Researcher: The target is the head-tail connector protein from Gottschalkiaceae bacterium SANA.

Target sequence: MSTKLIAPAVTLPVELALVKQHLRLDVEDLSEDVLLNQFIRAAEGICEQYQGRVYSKKTYRNFSDHIPSFVKLPFPPLAAVVDVKLKLQDGTELTIPSADYYVDTASFCGRMIMKDPWKYAGFEIEPSGFQITFESGYEKIPESYAQALLLVIGQFYENRENLSPVNLFEIPFGVKALLAADRVVNV

Starting antibody Fv, with heavy (H:) and light (L:) chains each numbered sequentially: VH: EVQLVESGGGLVQPGRSLRLSCTTSGFTFRLSVISWFRQAPGKGLEWVGFILSYVLGVTAEYAAFVKGRFTISRDDSRSIAYLQMTSLKPEDTAVYYCSREFMFSNYFDYWGQGTLVTVSS VL: DILMTQTPLSLSVTPGQPASISCKSSQSLVSSNGRNLLYWYLQKPGQSPQLLIYEASNRASGVPERFSGSGSGTDFTLKIRRVEAEDVGVYYCMQTLDLPPTFGQGTKVEIK

Predicted complex (target, then binder):
């Protein structure tokens, strides 16, 4: 069982205008927008990696060799299941109707639950042919996550001419405090 | 030159209140995390709490032994952090330090000289 | 809270002789990035703490080469190759893996 990112986020986890306000930059001055967007994405990646949660909505695909009774989907929070498909050995593709499964978005890690997994037992699926396409992330991230992002962005901006590669510094202590309550330790 | 200077310490009776100040210079205070520490006479160091700010407000966290009695605040326009202490007890007697977090490696790189608070009848 | 235990609690050292201070934590201090979040501070008499070693083994800027840190996980050591009069004070280990940050009890180093 594996999961791949298939569509990256097209939205930012915090608005660029909020970042500019935090840094006391003129919202109408666009000269640093590329840099600030890079900092927002870098900070998002750091906080997501530490916390084990997805902030901006992303689309993933989960692959299995067999039809399960349920799947606990990685990359919480689960926002929606887009589709469930069977890739058959004969090269055809079957879409499982949404009426045939439940989607649990209320649990800490979301689930897709087959109502009757026996309904599809006669199909010969190819390796990794059971495929769940799903969306993870928030419509609006919790305020504590936004605070963590702004803290990291502020440090990146203050040191923008002298930064080491982002993957070399340790996640800030204040960020750990802000993110600890919802952290997923086994991603 | 990075500097932090604590002030406002003194002798105070149990049950009373005292406000400490941490005056800073030489760095962008509004984007920095400030911690308070204390050290009782002849004892080791203890973390008291920290404060950070962002465009929508401030967030502070506290050690369990002061929660509900101490409040950390900041004035970003003056680059000053405050420690408001209430319901003071003799065991709060200590030198109080403020310090800046170096956020890329999670240590406290600059410390003030400390200010002594004595809680005694 | 992560408990930090230092040994010895005091040392009396002849100038020019080595000193060694042990710090043990109640749990591993290895972060998700594989770094040991263990720090050594020196508090000289009448002064505030100053950083000596960050991330277990790295000397802070301006710290003499006679200071070295080692260890990983739960067991850490600070060594002073040749103790000098200016090295007198209390040495603390500190962790920042988890909130709250916590210190060892301190090791007082004196000159005989």
């Amino acid at each position: 069982m594996s999961t791949k990112l298939i569509a990256p986020a097209v939205t930012l986890p915090v608005e660029l205008a909020l970042v500019k306000q935090h840094l006391r930059l003129d919202v109408e001055d666009l000269s640093e927008d590329v840099l600030l967007n890079q900092f927002i994405r870098a900070a998002e990646g750091i906080c997501e990696q530490y916390q084990g949660r997805v902030y901006s909505k992303k689309t993933y695909r989960n692959f299995s060799d067999h039809i399960p009774s349920f799947v606990k989907l990685p990359f919480p929070p689960l926002a929606a299941v887009v589709d469930v498909k069977l890739k058959l050995q004969d090269g055809t593709e079957l879409t499982i109707p949404s009426a045939d499964y439940y989607v649990d978005t209320a649990s800490f890690c979301g689930r897709m639950i087959m109502k009757d997994p026996w309904k599809y037992a006669g199909f010969e699926i190819e390796p990794s042919g059971f495929q769940i396409t799903f969306e993870s992330g928030y419509e609006k991230i919790p305020e504590s996550y936004a605070q963590a992002l702004l803290l990291v962005i502020g440090q990146f901006y203050e040191n923008r001419e002298n930064l080491s590669p982002v993957n070399l510094f340790e996640i800030p202590f204040g960020v750990k405090a802000l993110l600890a309550a919802d952290r997923v330790v086994n991603v | 030159e990075v500097q932090l200077v604590e002030s406002g310490g003194g002798l105070v009776q149990p049950g009373r209140s005292l406000r400490l100040s941490c005056t800073t210079s030489g760095f962008t205070f509004r984007l920095s995390v400030i911690s308070w520490f204390r050290q009782a006479p002849g004892k080791g160091l203890e973390w008291v709490g920290f404060i950070l700010s962002y465009v929508l407000g401030v967030t502070a966290e506290y050690a369990a032994f002061v929660k509900g009695r101490f409040t950390i605040s900041r004035d970003d326009s003056r680059s000053i952090a405050y420690l408001q202490m209430t319901s003071l007890k003799p065991e709060d007697t200590a030198v109080y330090y403020c310090s800046r977090e170096f956020m890329f490696s999670n240590y406290f790189d600059y410390w003030g000289q400390g200010t002594l608070v004595t809680v005694s009848s | 809270d992560i408990l930090m235990t230092q040994t010895p609690l005091s040392l009396s050292v002849t100038p020019g002789q080595p000193a060694s201070i042990s710090c043990k934590s109640s749990q591993s201090l290895v972060s998700s990035n594989g770094r040991n979040l263990l720090y050594w501070y020196l508090q000289k008499p009448g002064q505030s703490p100053q950083l000596l070693i960050y991330e277990a083994s790295n000397r802070a800027s301006g710290v003499p080469e006679r200071f070295s840190g080692s260890g990983s996980g739960t067991d850490f050591t600070l060594k002073i190759r040749r103790v000098e009069a200016e090295d007198v004070g209390v040495y603390y280990c500190m962790q920042t893996l988890d909130l709250p940050p916590t210190f060892g009890q301190g090791t007082k180093v004196e000159i005989k």

Modeller: Every structure and binding effect discussed here is computed, not measured.

Researcher: I only have budget for designs that improve binding. Does H:Y54→T with L:S31→L qualify?

Modeller: It doesn't; predicted binding falls sharply. H:Y54 hydrogen-bonds to the target's E143 and Q147 and rests against L150, while L:S31 bonds to target E170. Threonine has less reach and leucine lacks a hydroxyl, so either could matter, but the new complex is too uncertain to tell.

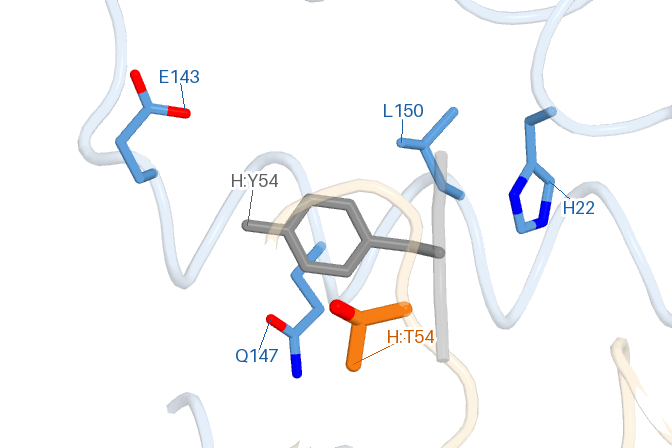
H:Y54→T near target H22, E143, Q147 and L150, with the old side chain gray, the new one orange and target residues blue. In every panel, a dashed line is a polar contact in that particular model; the text follows the consensus of the predictions, so the two can differ.

Researcher: How would you describe the impact of L:R35→F with L:L37→R?

Modeller: Negative, most likely. In the first light-chain loop, L:R35 bonds to the backbone of target L168, and L:L37 lies against target E170. Phenylalanine cannot make that bond. The new arginine might pair with E170, but no reliable pose supports that.

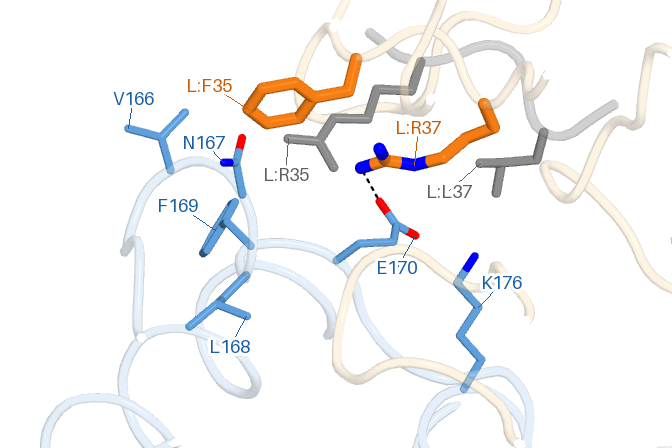
L:R35→F and L:L37→R with target V166 through E170 and K176.

Researcher: Does H:F104→M with L:D98→V improve binding, or is it a liability?

Modeller: It's a large predicted liability. H:F104, in the third heavy-chain loop, nestles among the target's F156, N159, L163 and F169, whereas L:D98 only grazes target F173. Flexible methionine may fill that site less well, though the new contacts are unresolved and either mutation could be responsible.

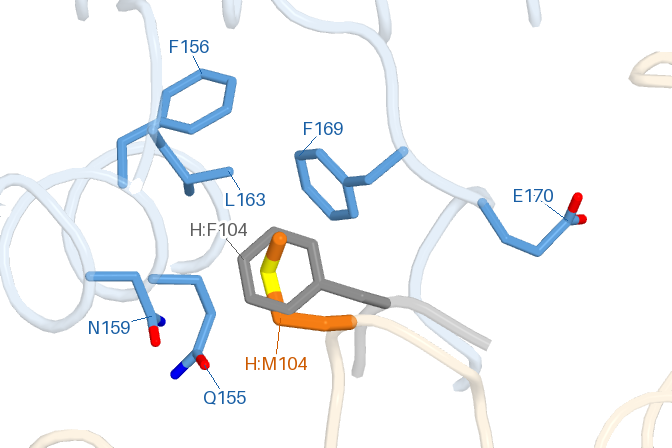
H:F104→M among target Q155, F156, N159, L163, F169 and E170.

Researcher: What happens to binding with H:V33→Y, H:V55→Y, L:L37→V and L:D98→K?

Modeller: It likely drops a long way. H:V33 touches target L151, and H:V55 sits against target L18, Q21 and H22, so tyrosines might crowd both spots. The design also shortens the side chain beside target E170 and reverses a charge near F173. No dependable pose separates these effects.

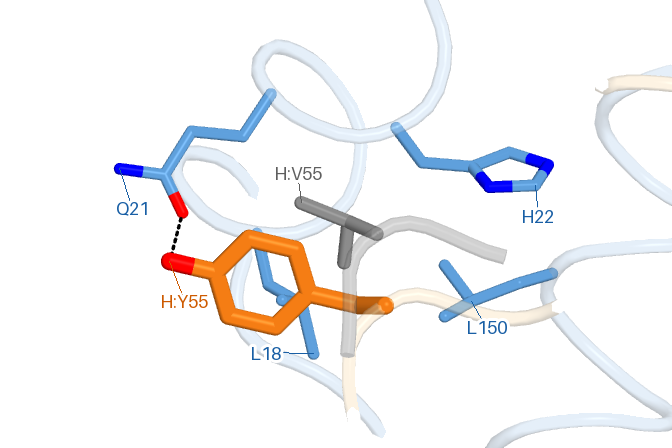
H:V55→Y beside target L18, Q21, H22 and L150.

Researcher: Consider H:L31→Y with L:D98→F. Does that raise, lower or preserve binding?

Modeller: It lowers it greatly, by prediction. H:L31 fits between the target's H22, L23, G154 and E158, and its backbone bonds to Q155. Tyrosine may be too large there, while L:D98→F adds bulk near target F173. Without a trustworthy complex, crowding remains a guess.

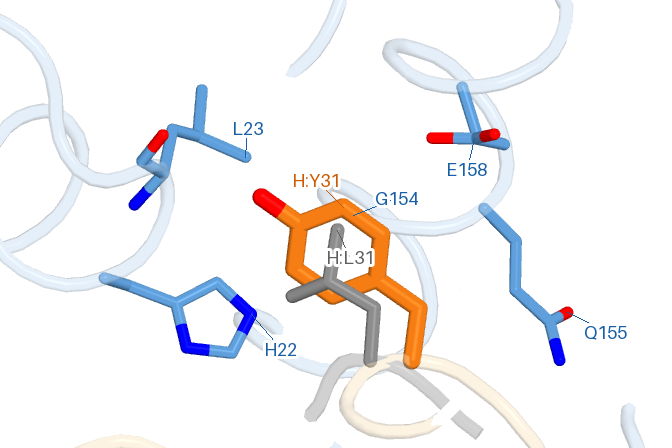
H:L31→Y among target H22, L23, G154, Q155 and E158.

Researcher: Suppose H:F50→W, H:L52→K, H:M103→V and L:S32→N were present. Would this be a poorer binder?

Modeller: Yes, a much poorer one is predicted, with no settled pose. H:F50 covers the target's F173, G174 and A177, and H:M103 reaches its L151, Q155 and P172. Reshaping both, while placing lysine near target L151 and L178, plausibly disrupts a largely nonpolar surface. L:S32 has no lasting contact to lose.

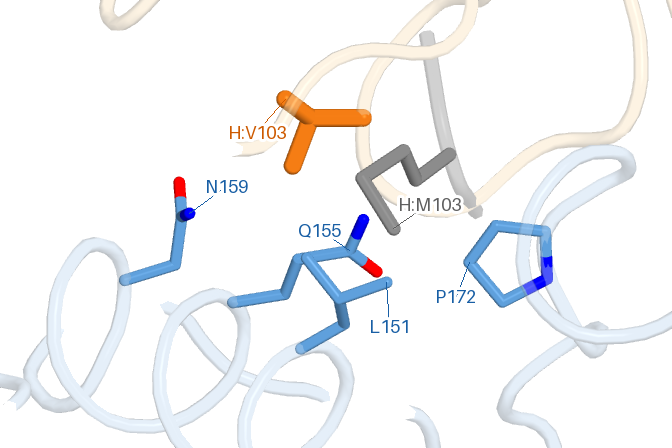
H:M103→V near target L151, Q155, N159 and P172.

Researcher: Would H:R30→I, H:T59→R, H:F104→N and L:T96→V together earn a place in my budget?

Modeller: They wouldn't; computed binding falls steeply. H:R30 bonds to the backbone of target L23, H:T59 to target Q147, and the backbone of L:T96 to target K176. Those bonds are at risk, and polar asparagine seems ill suited to the oily site around H:F104. The new arrangement is too uncertain to assign blame.

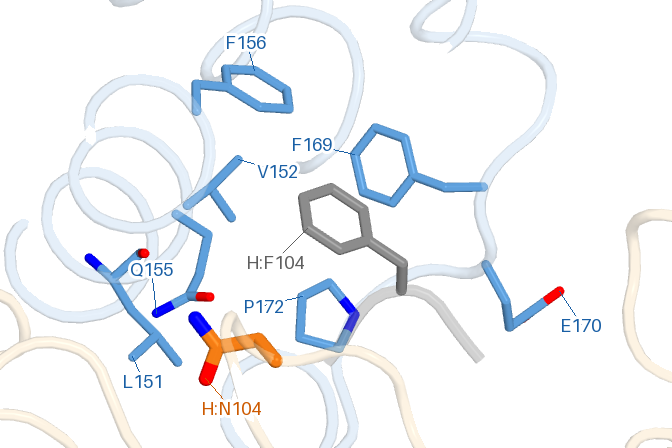
H:F104→N laid onto the earlier design's pose, with target L151, V152, Q155, F156, F169, E170 and P172.

Researcher: What is the impact of H:F104→I with L:L99→D?

Modeller: Negative, most likely. H:I104 keeps the target's N159 and F169 but loses F156 and L163. L:D99 keeps target F173 but loses A177, and brings charge to a nonpolar patch. Elsewhere, H:N106 loses its bond to target K176, L:R35 gains a salt bridge with E170, and H:L52 replaces H:V33 against L151. Reduced nonpolar contact may contribute, but neither mutation is isolated.

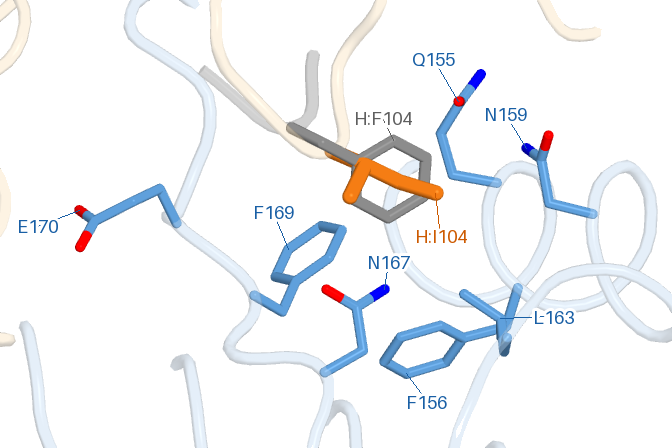
H:F104→I with target Q155, F156, N159, L163, N167, F169 and E170.

Researcher: Is H:R30→H with L:P101→A an improvement or a liability?

Modeller: It improves predicted binding and becomes the baseline. H:R30 puts a positive charge beside the target's R24. Histidine, mostly neutral, still touches R24 and bonds to the backbone of target H22 instead of L23. L:A101 keeps the proline's contact with target F173. Less repulsion is a plausible reason, though the pair shares the credit.

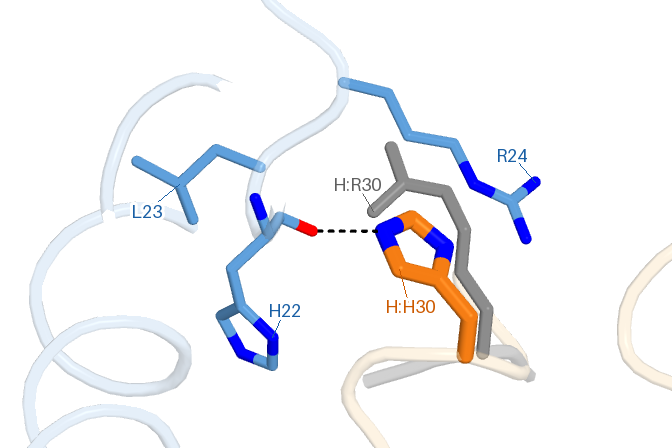
H:R30→H beside target H22, L23 and R24.

Researcher: On that baseline, what happens with H:S53→V, L:L37→R, L:T96→I and L:P100→V?

Modeller: Binding likely falls a long way, and the pose is unresolved. L:T96 touches target F173 and bonds through its backbone to K176, so changing it and nearby L:P100 could distort the loop. H:S53 only brushes target H22 and L151. L:L37→R, beside target E170, appears in a losing design again, but never alone.

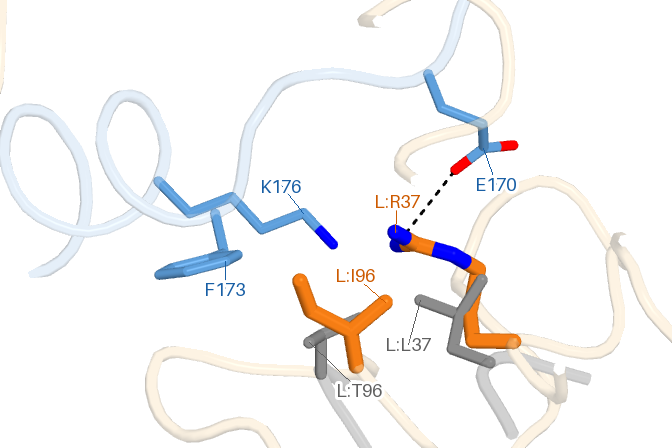
L:T96→I and L:L37→R with target E170, F173 and K176.

Researcher: Consider H:F50→Y, H:S53→G, H:Y54→F and H:N106→W. Is binding raised, lowered or preserved?

Modeller: Lowered substantially, the predictions say. H:N106 bonds to the backbone of target I171 and to K176, which bulky tryptophan is unlikely to reproduce. H:F50→Y adds a hydroxyl near target F173, while H:S53 and H:Y54 contribute little contact in this baseline. No credible pose emerges to check these ideas.

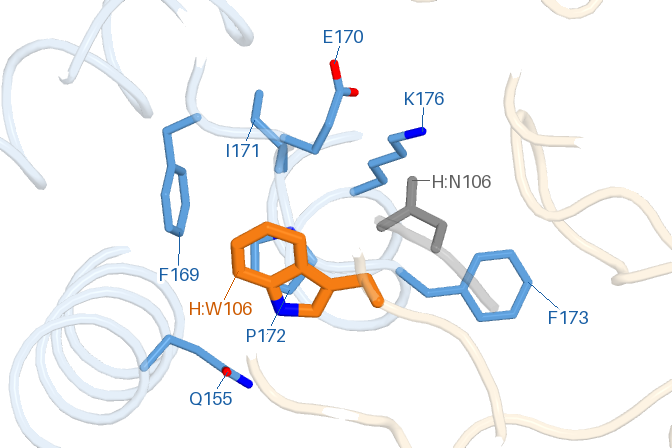
H:N106→W near target Q155, F169 through F173, and K176.

Researcher: Suppose H:F104→L alone were present. Would binding be poorer?

Modeller: No, better in the prediction, and this becomes the baseline. Leucine keeps target N159 but gives up F169 and a backbone bond with E170. Meanwhile, H:N106 trades its bond to target K176 for one to the backbone of F173, and also leans against that residue. Leucine's shape may let the loop settle differently. The contacts don't fully explain the gain, and the earlier methionine, asparagine and isoleucine all came with other mutations.

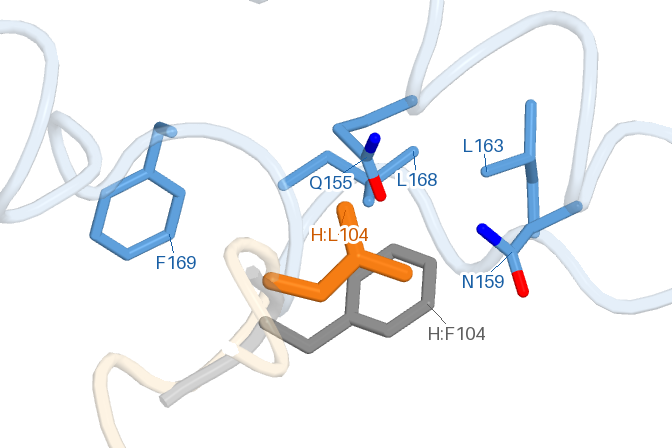
H:F104→L with target Q155, N159, L163, L168 and F169.

Researcher: Given my budget, does H:F50→W with L:L37→I qualify?

Modeller: It doesn't; modelled binding goes down. H:W50 keeps target G174 but loses F173, and neighbouring H:L52 loses G174 and L178. L:I37 still meets target E170. That suggests the larger ring disturbs the local fit, although it isn't tested alone.

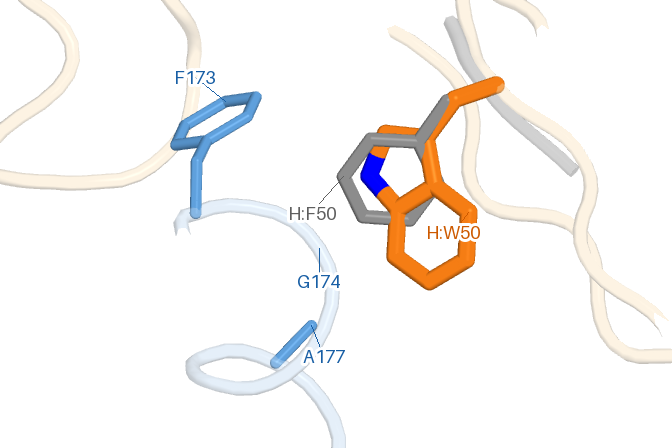
H:F50→W against target F173, G174 and A177.

Researcher: How would you describe the impact of H:L52→M, H:Y54→E, L:T96→F and L:L99→M?

Modeller: Strongly negative, most likely, and the pose shifts. H:M52 exchanges the target's L151 and L178 for F173, and H:E54 loses the tyrosine's contacts with Q147 and L150. L:F96 loses the backbone bond to target K176, and L:M99 loses A177. H:T28 and H:L31 also leave target E158. New contacts with target L151, Q155 and N159 apparently don't compensate.

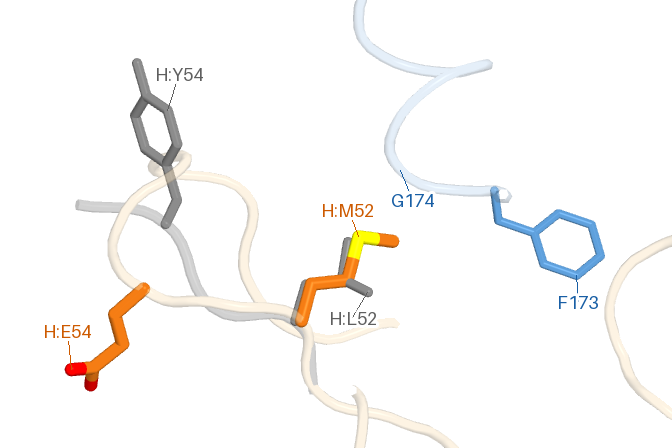
H:L52→M and H:Y54→E with target F173 and G174, the old binder laid onto the new pose.

Researcher: Do H:V33→I, H:L56→A, L:S32→I and L:L99→I improve binding, or are they a liability?

Modeller: They improve predicted binding, giving a new baseline. H:I33 reaches target G174 and L:I32 settles against Q49, where the smaller residues made little contact. L:I99 adds target K176 to F173 and A177. H:A56, like the leucine, stays clear of the target. H:L104 gains target F156, while H:T59 loses its bond to Q147. Fuller packing may explain the gain, but no single mutation can claim it.

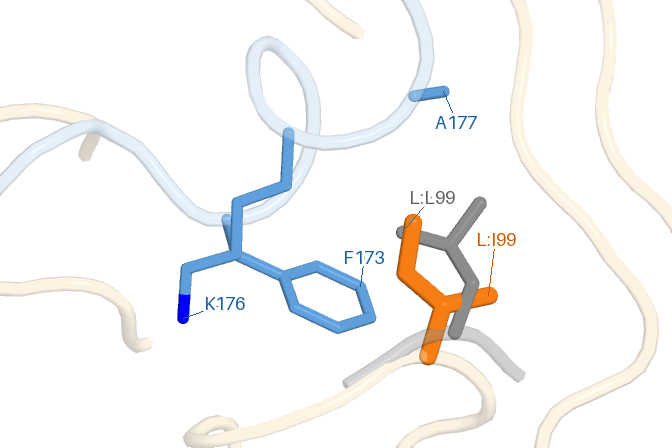
L:L99→I against target F173, K176 and A177.

Researcher: What happens to binding with L:L97→E?

Modeller: It likely stays put, so the baseline is unchanged. Both residues bond to target K176 through their backbone, which may be why the side chain matters little. Glutamate forms no salt bridge with that lysine in the model.

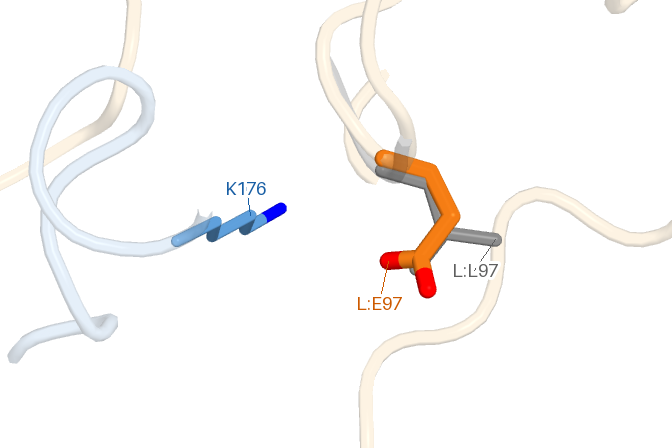
L:L97→E beside target K176.

Researcher: Which design is best overall?

Modeller: The one carrying H:R30→H, H:V33→I, H:L56→A, H:F104→L, L:S32→I, L:L99→I and L:P101→A. Its predicted binding is far better than at the start, with moderate confidence in the interface.

Final sequence: VH: EVQLVESGGGLVQPGRSLRLSCTTSGFTFHLSIISWFRQAPGKGLEWVGFILSYVAGVTAEYAAFVKGRFTISRDDSRSIAYLQMTSLKPEDTAVYYCSREFMLSNYFDYWGQGTLVTVSS VL: DILMTQTPLSLSVTPGQPASISCKSSQSLVSINGRNLLYWYLQKPGQSPQLLIYEASNRASGVPERFSGSGSGTDFTLKIRRVEAEDVGVYYCMQTLDIPATFGQGTKVEIK

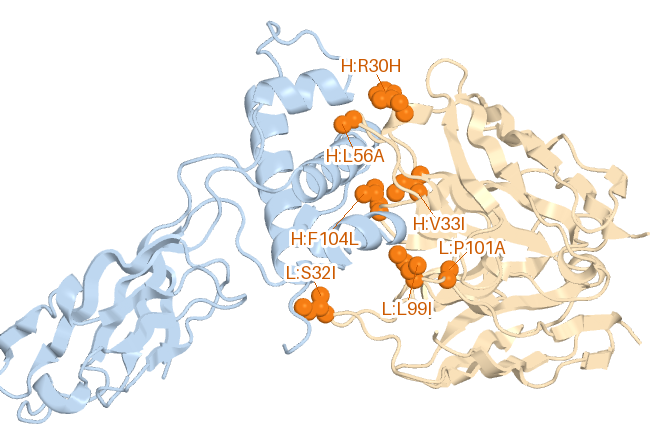
The whole final complex, with the target pale blue, the binder pale orange and side chains that differ from the start as orange spheres.

Researcher: What does this target want from a binder?

Modeller: The predictions favor close nonpolar packing around the target's F173, G174 and A177, from phenylalanine at H:50 and isoleucines at H:33 and L:99. Beside that, H:L52 and H:M103 cover target L151, H:L31 fits between H22 and E158, and H:L104 meets F156 and F169. Leucine at H:104 is the only gain isolated to one mutation.

They also favor well-placed polar partners. H:E101 and H:N106 bond to the target's backbone around F173, while L:S31, L:N33 and L:R35 engage its E170. The backbone of L:T96 and L:L97 holds target K176, and histidine at H:30 offers a bond without arginine's charge beside target R24.

They lean against larger aromatics at H:31, H:33, H:50 and H:106, new charges on the nonpolar patches, and removing hydrogen-bonding side chains. Those cautions come from combined mutations, so each is tentative.